Mutating a nanobody against a Maribacter ulvicola protein

The target is the Por secretion system C-terminal sorting domain-containing protein from Maribacter ulvicola.

Target sequence: MLFMVVSVGLYAQDTIHINNLPNDEISGFKLYPNPVIADIVYVTSQHNTLKEVKIYNVFGELVLNEKLTAKAMNISKLSPGVYVVQVTEQGKSITRKLVVK

Starting nanobody, numbered sequentially and not by an antibody scheme: QVQLVESGGGLVQPGGSLRLSCVASGFTSGNESINWFRQAPGKEREFVAGVNVLIDFTYYADSVKGRFTVSRDDAKNTVYLQMNSLKPEDTGVYYCKRTLLFTDFGLWGQGTQVTVSS

Structure prediction before any mutation:
């Protein structure tokens, strides 16, 4: 079926910047607990090297930006709500929804 | 290059309904948040309702929960605000704002007037 190959321009016009392999961007990535009730969330990966963690509110405003060498991240300044978390490690990135209660 | 055009405002009696549209011309990325704000005479612009497209999450100000609904038509690059059970305090100019996530880039529309009056 030629439509599988060519439907088509969508493969060539991906929305944003990256190739289409979400969980391959940072191997072993975990963000927990989620929902989080306390002031600490854990951000881990297979290699656990330096991570840049950016947290945005639902409006797209940056509300927390931290370079993290530990696994634990203090989020006490975040109000209860839903957030977008972008993590970069060694030039690779991943995005997650975080629910803060 | 990308522009936002609001439409659907008008004069309506209390208890009535309106549907506002926010059309984004040009290409959109899906990494965005689209939000409705309103400004009543003599007041500051306030948040009404919105959608974070990246995580597919809609959210509402307490004053409009249960009465207003945000929806999308991605084929038309349009976000709708369905406003039901309208009250005089909903009167104002309604603006949509598009913010690209992971950037500081945001765009406002020109606004559409909503008047709720008998």

Every structure and outcome here comes from a computer prediction, and none has been measured.

1. Problem: The starting nanobody is the first reference, the design to beat. How does it respond to F27L/N35P/N52Y, in CDR1 and CDR2? Solution: Computed binding goes down sharply. In the reference, Asn35 rests against target Phe59 and Asn52 hydrogen-bonds to the backbone of target Val58, while Phe27 has no stable contact. The variant cannot be placed reliably. Proline may distort the binder's backbone and tyrosine may crowd the site, but their effects cannot be separated.

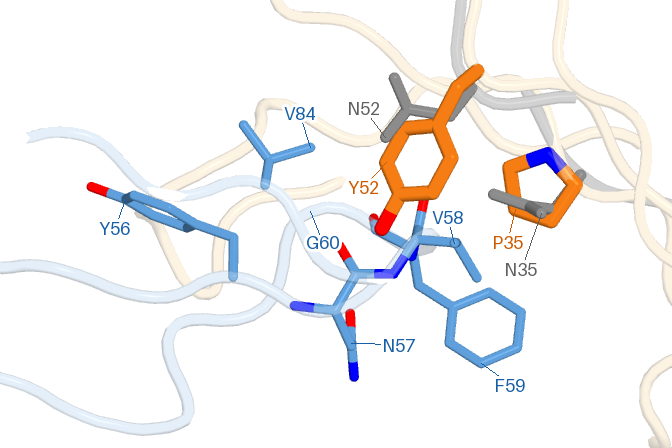
N52Y and N35P near target Val58 and Phe59, with old side chains gray, new ones orange and target residues blue. Dashes in these pictures mark polar contacts in a single prediction; the text follows the consensus of the predictions, so the two can differ.

2. Problem: What follows from S29N/Y59W, in CDR1 and CDR2? Solution: The variant ranks far worse. Binder Tyr59 lies against target Val58 and Phe59 and hydrogen-bonds to the Val58 backbone. In a shifted pose, tryptophan keeps the packing but loses the bond, which suggests that the tyrosine hydroxyl matters. Binder position 29 gains only a faint contact with target Asn19.

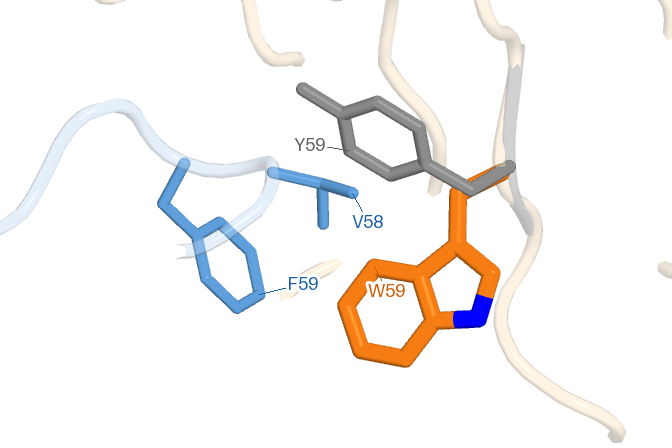
Y59W beside target Val58 and Phe59.

3. Problem: How does G30S/T99V/L100I, in CDR1 and CDR3, compare? Solution: It is predicted to bind better and becomes the reference. Binder positions 30 and 100 previously lack stable contacts; now Ser30 brushes target Ile18, Asn19 and Leu21, and Ile100 packs against Ile18. Val99, like the threonine, only grazes target Phe59. The pose moves, binder Gly26 and Thr28 form backbone hydrogen bonds with the backbone of target Ile16, and Thr28 also bonds to target His17. This strand-like pairing plausibly explains the gain, though no single mutation can be credited.

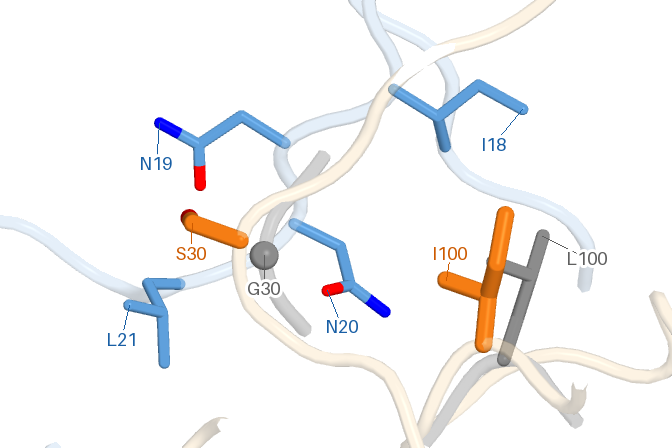
G30S and L100I with target Ile18, Asn19, Asn20 and Leu21.

4. Problem: What does S29N/S33N/F57W do in CDR1 and CDR2? Solution: Computed binding goes down steeply. Asn33 preserves the serine's contacts with target Val58 and Phe59, but Asn29 gives up packing and a hydrogen bond at target Ile18. The larger Trp57 keeps target Val82 while trading Val58 for Tyr11. The binder shifts, losing backbone bonds to target Ile16 and Ile18 along with its Ile100 packing, a likely source of the drop.

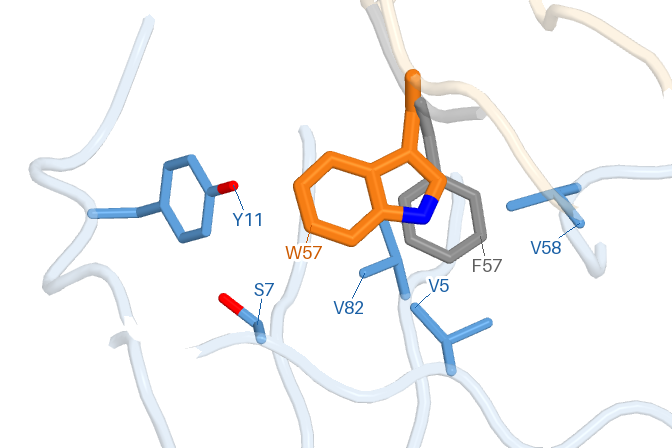
F57W with target Tyr11, Val58 and Val82.

5. Problem: Where does T28W/S29Y/F102R, in CDR1 and CDR3, rank? Solution: It ranks much worse. Binder Phe102 packs against target Tyr56, Val84 and Gln86, whereas Arg102, in an altered pose, makes only a backbone bond to target Gly60. Trp28 leans on target His17 without the threonine's hydrogen bonds, and Tyr29 loses target Ile18. A new bond from binder Ser30 to target Ile16 apparently cannot offset disruption in both loops.

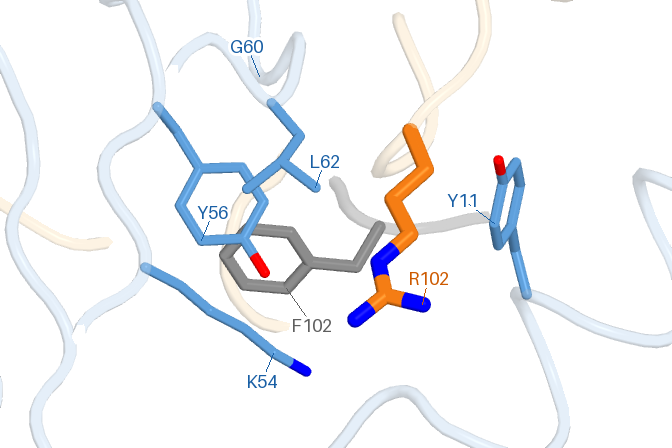
F102R near target Tyr56 and Gly60.

6. Problem: N31T/I55E/V99I changes all three CDRs. What is expected? Solution: The variant is predicted to bind far worse, and its pose is uncertain. In the reference, Asn31 bonds to target Asn20 and touches Leu21, Val99 grazes target Phe59, and Ile55 lies against target Val84 and Lys97. Glutamate might seem a good partner for that lysine, but burying a charge beside valine is probably costly. The other two mutations may contribute.

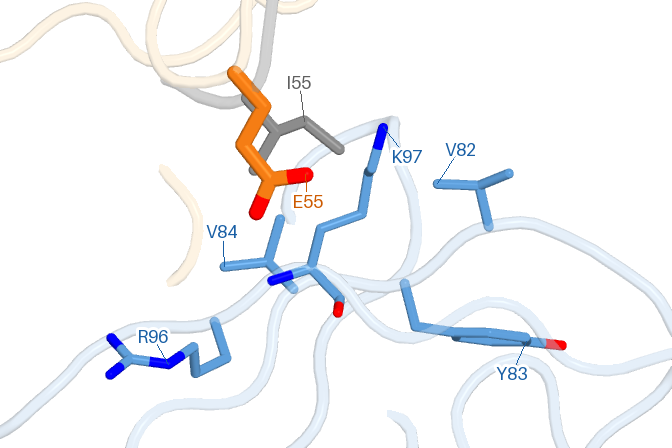
I55E beside target Val84 and Lys97.

7. Problem: What is the effect of S29A/L54I, in CDR1 and CDR2? Solution: Computed binding goes down a long way, leaving no dependable pose. Ser29 hydrogen-bonds to the backbone of target Ile18, and Leu54 only skims target Leu21, Val84 and Thr95. Alanine removes a hydroxyl and isoleucine moves a branch closer to the backbone, but these modest contacts do not readily explain so large a loss.

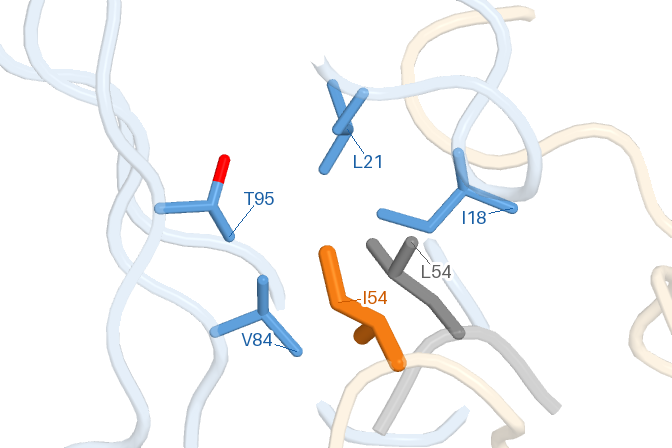
L54I with target Leu21, Val84 and Thr95.

8. Problem: How does CDR1 take G26P/S29F? Solution: The design ranks worse. Binder Gly26 and Ser29 bond to target Ile16 and Ile18 respectively, and neither replacement holds a contact. As the pose changes, binder Thr28 also loses its hydrogen bonds. Proline has no amide hydrogen and restricts the backbone, so it may be incompatible with the pairing, although the bulky Phe29 could also interfere.

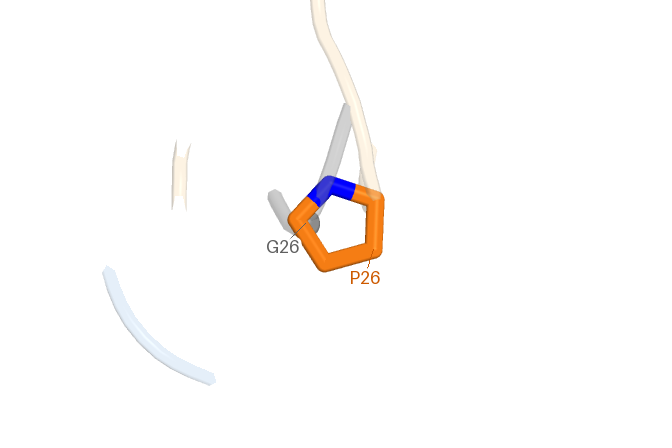
G26P, with no target residue near enough to be drawn.

9. Problem: What happens with N31L/S33A/T103S, in CDR1 and CDR3? Solution: It is predicted to bind much worse. Leu31 loses the asparagine's bond to target Asn20. Ala33 still touches target Phe59 but no longer bonds to the Val58 backbone, and Ser103 drops a marginal contact with target Asn20. The binder moves and its pairing with target Ile16 breaks, consistent with small polar groups helping to position CDR1.

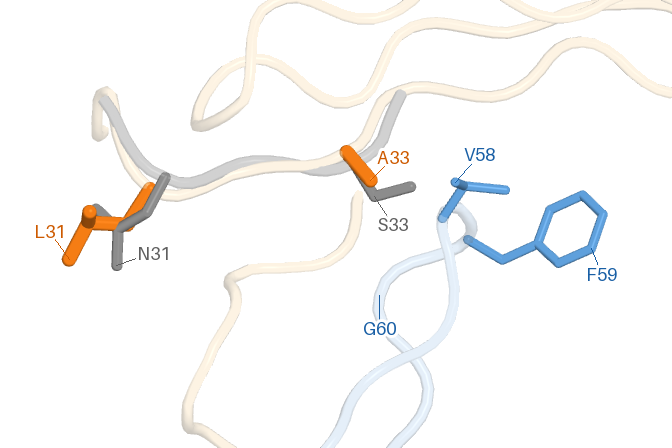
S33A and N31L, shown with target Val58, Phe59 and Gly60.

10. Problem: Which way does G26L/V99A, in CDR1 and CDR3, move computed binding? Solution: It goes down. Ala99 grazes target Phe59 much as valine does. Leu26, however, loses the glycine's backbone bond to target Ile16, and in the changed pose binder Thr28 loses its bonds too. Together with step 8, this suggests that the loop depends on glycine's conformational freedom, though neither step isolates it.

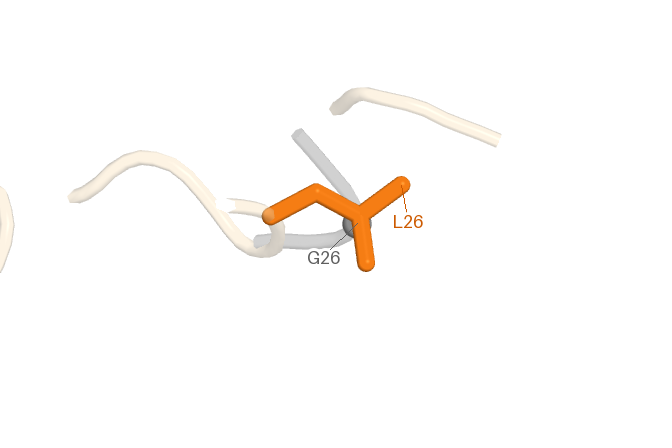
G26L, with no target residue within drawing distance.

11. Problem: How does S29T/N35Y/I100G, in CDR1 and CDR3, fare? Solution: This variant ranks far worse and has no trustworthy placement. In the reference, Ser29 and Ile100 both contact target Ile18, while Asn35 meets target Phe59. Glycine removes a hydrophobic side chain from the first patch, and tyrosine may overfill the second.

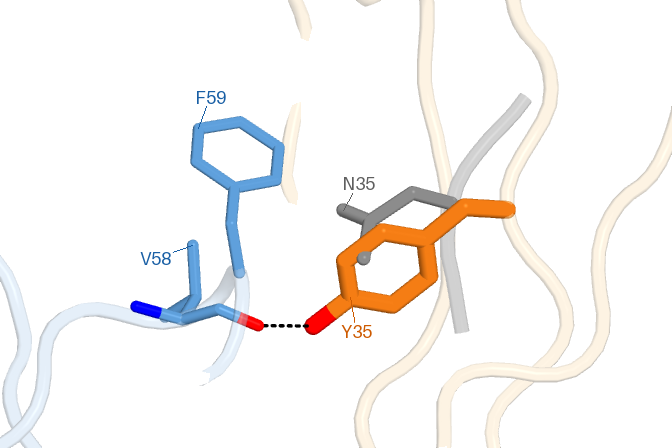
N35Y next to target Val58 and Phe59.

12. Problem: What comes of T28W/N35Y/F57V, in CDR1 and CDR2? Solution: Computed binding goes down heavily, and no clear pose emerges. Binder Thr28 normally pairs with target Ile16 and Ile18, Asn35 touches target Phe59, and Phe57 covers target Val58 and Val82. Large rings may not fit at the first two positions, and valine may be too short at the third.

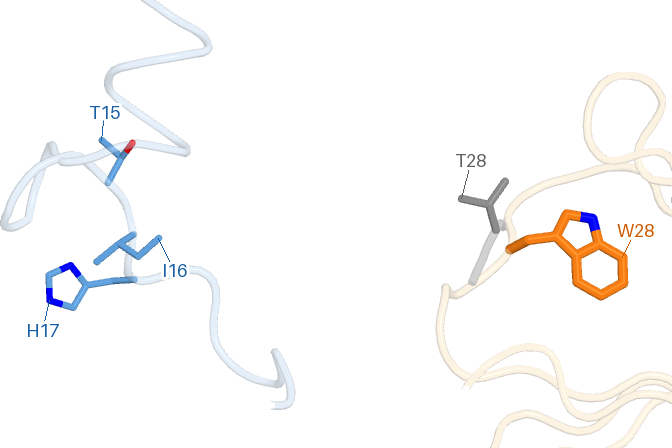
T28W alongside target Thr15, Ile16 and His17.

13. Problem: What is predicted for F57Y/L101I, in CDR2 and CDR3? Solution: Computed binding goes up, and both mutations join the reference. Tyr57 retains the ring's packing against target Val58 and Val82. Ile101 loses the leucine's backbone bond to target Asn20, but keeps target Gly60 and adds Tyr56. Binder Phe27 also settles against target Ile18. Broader hydrophobic packing may account for the gain, with each mutation's share unknown.

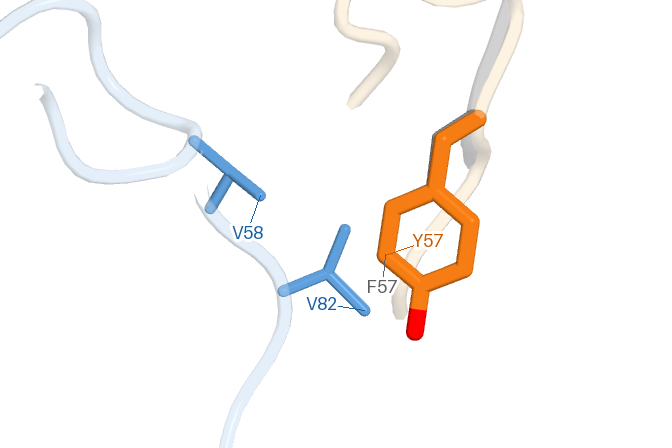
F57Y beside target Val58 and Val82.

14. Problem: How does N52D/Y57D/V99L, in CDR2 and CDR3, compare? Solution: It ranks far worse, with its position on the target unresolved. Binder Asn52 bonds to the backbone of target Val58, and aspartate lacks its side-chain donor. Asp57 puts a charge in place of the ring covering target Val58 and Val82. Either seems a likelier cause than replacing Val99, which only brushes target Phe59 and Gly60, but leucine's bulk cannot be excluded.

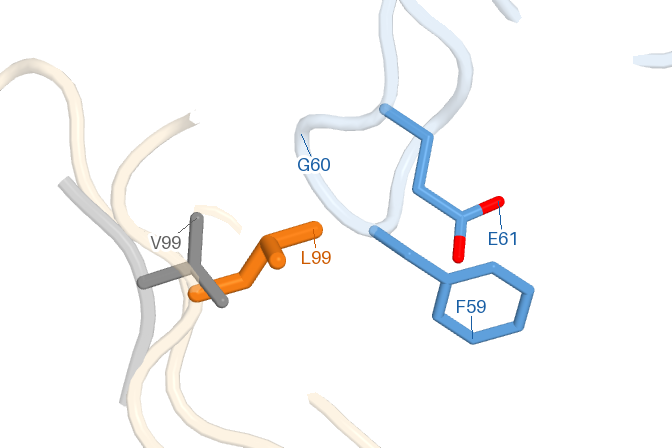
V99L near target Phe59, Gly60 and Glu61.

15. Problem: Where does S29G/V53L/L54A, in CDR1 and CDR2, rank? Solution: It ranks better and is carried forward as the reference. Gly29 gives up the serine's hydrogen bond and only skims target Ile18. Binder position 53 has no lasting contact before or after, and Ala54 exchanges packing against target Thr95 for light contact with Val84 and Thr95. The contacts do not explain the gain, though smaller residues might relieve loop strain. The Ser29 bond is evidently dispensable here.

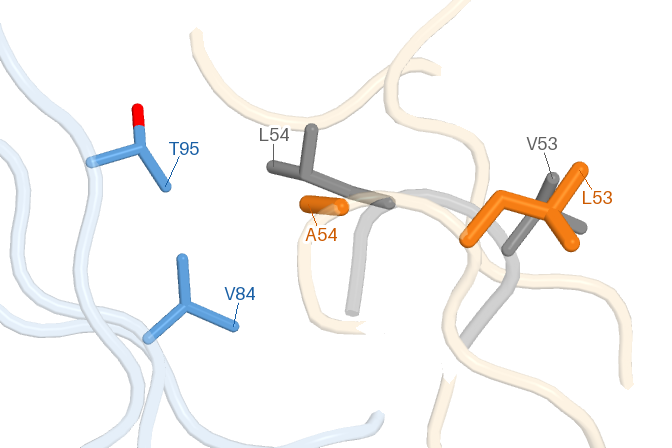
L54A and V53L with target Val84 and Thr95.

16. Problem: What does F27L/N31D/N52H do in CDR1 and CDR2? Solution: The nanobody is predicted to bind far worse and cannot be placed with confidence. In the reference, Phe27 lightly contacts target Thr15, Ile16 and Ile18, and Asn31 just reaches target Asn20. Asn52 has the more specific role, bonding to the backbone of target Val58. All three variants that replace it lack a reliable pose, suggesting that its amide matters, although each carries other mutations.

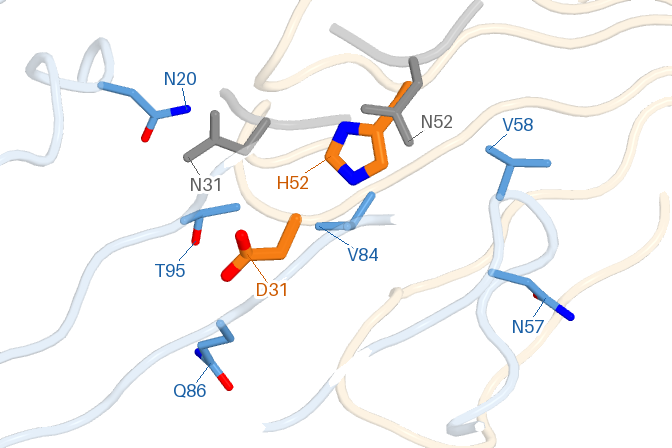
N52H and N31D with target Asn20, Asn57 and Val58.

17. Problem: What follows from F27Y/T28V/F102A, in CDR1 and CDR3? Solution: Computed binding goes down. The pose changes, Tyr27 and Val28 hold no contacts, and the pairing with target Ile16 and Ile18 disappears. Valine resembles threonine in shape but has no hydroxyl to offer target His17. Of the phenylalanine's packing, Ala102 retains only a touch on target Tyr56. These losses probably outweigh a new bond from binder Asn31 to target Gln86.

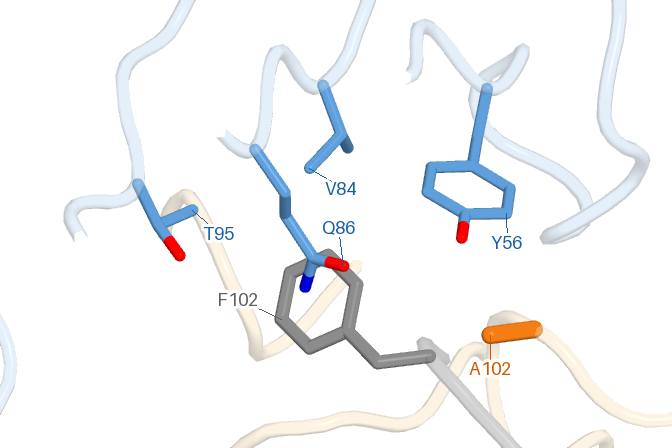
F102A with target Tyr56, Val84 and Gln86.

18. Problem: S30P/I55V/I100L alters each CDR. What is the result? Solution: Computed binding is about unchanged, and the reference stays. Val55 keeps the packing against target Val84 and Lys97, and Leu100 keeps that against target Ile18. Pro30 sheds faint contacts with target Ile18 and Asn20, while binder Val2 and Ala54 gain packing against target Ile16 and Val84 respectively. Similar aliphatic side chains appear acceptable at binder positions 55 and 100.

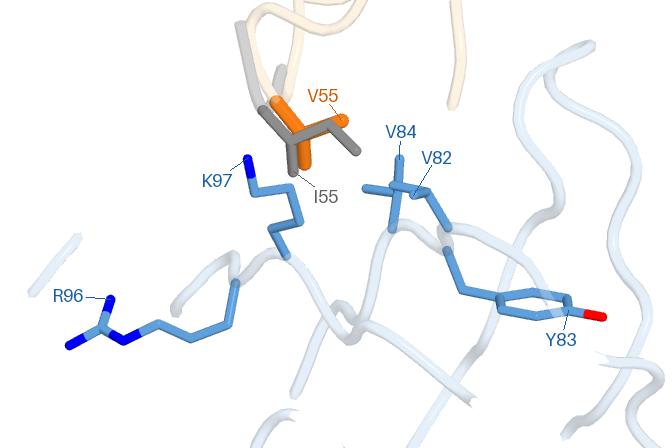
I55V beside target Val84 and Lys97.

19. Problem: How does N31S/Y59W/F102V, again spanning the three CDRs, fare? Solution: It ranks much worse and yields no convincing pose. Binder Asn31 has only a slight contact with target Asn20 to lose. Tryptophan, as in step 2, lacks the tyrosine hydroxyl for the backbone of target Val58, and valine is probably too small to span target Tyr56, Val84 and Gln86 as Phe102 does.

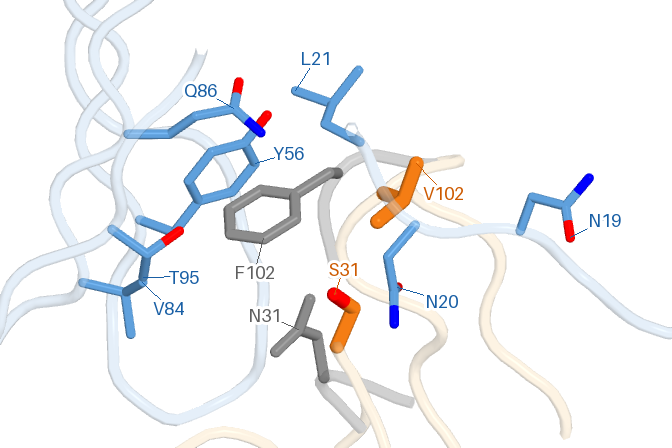
F102V and N31S with target Asn20, Tyr56, Val84 and Gln86.

The best design is the reference from step 15, which combines S29G/G30S/V53L/L54A/F57Y/T99V/L100I/L101I. It ranks far better than the start, and its interface is predicted with confidence.

Final sequence: QVQLVESGGGLVQPGGSLRLSCVASGFTGSNESINWFRQAPGKEREFVAGVNLAIDYTYYADSVKGRFTVSRDDAKNTVYLQMNSLKPEDTGVYYCKRVIIFTDFGLWGQGTQVTVSS

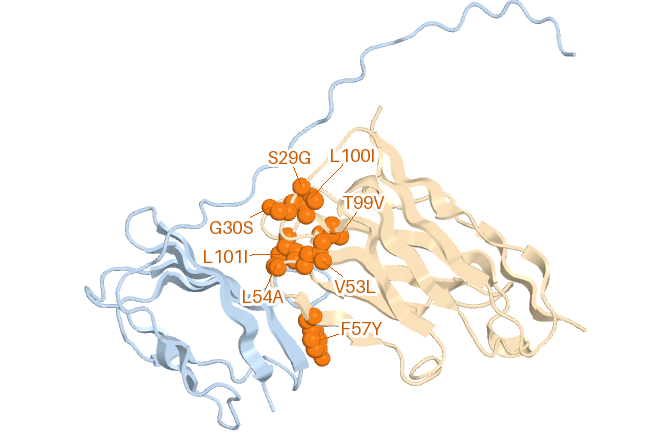
The final complex, with the target pale blue, the binder pale orange and side chains that differ from the start as orange spheres.

Because every step combines mutations, the preferences of single positions remain inferences. Around target Val58 and Phe59, the predictions favor a binder that covers the hydrophobic side chains while satisfying the backbone. Binder Ser33, Asn52 and Tyr59 supply the hydrogen bonds, and compact Asn35 and framework Phe47 pack against target Phe59. On the neighboring target strands, which carry Tyr56, Val82, Val84, Gln86 and Lys97, they favor tyrosine or phenylalanine at binder position 57, phenylalanine at 102, and aliphatic side chains at 55 and 101.

The predictions also favor backbone pairing with target Ile16 and Ile18, made by a flexible Gly26 and a small, polar Thr28 in the binder. An aliphatic residue at binder position 100 joins Phe105 in covering target Ile18, and small residues suit binder positions 29 and 54, glycine and alanine in the best design. The predictions disfavor variants with bulky residues at binder positions 26, 28, 29 or 35, charges at 55, 57 or 102, small side chains at 57 or 102, or any loss of the hydrogen bonds to the backbone of target Val58.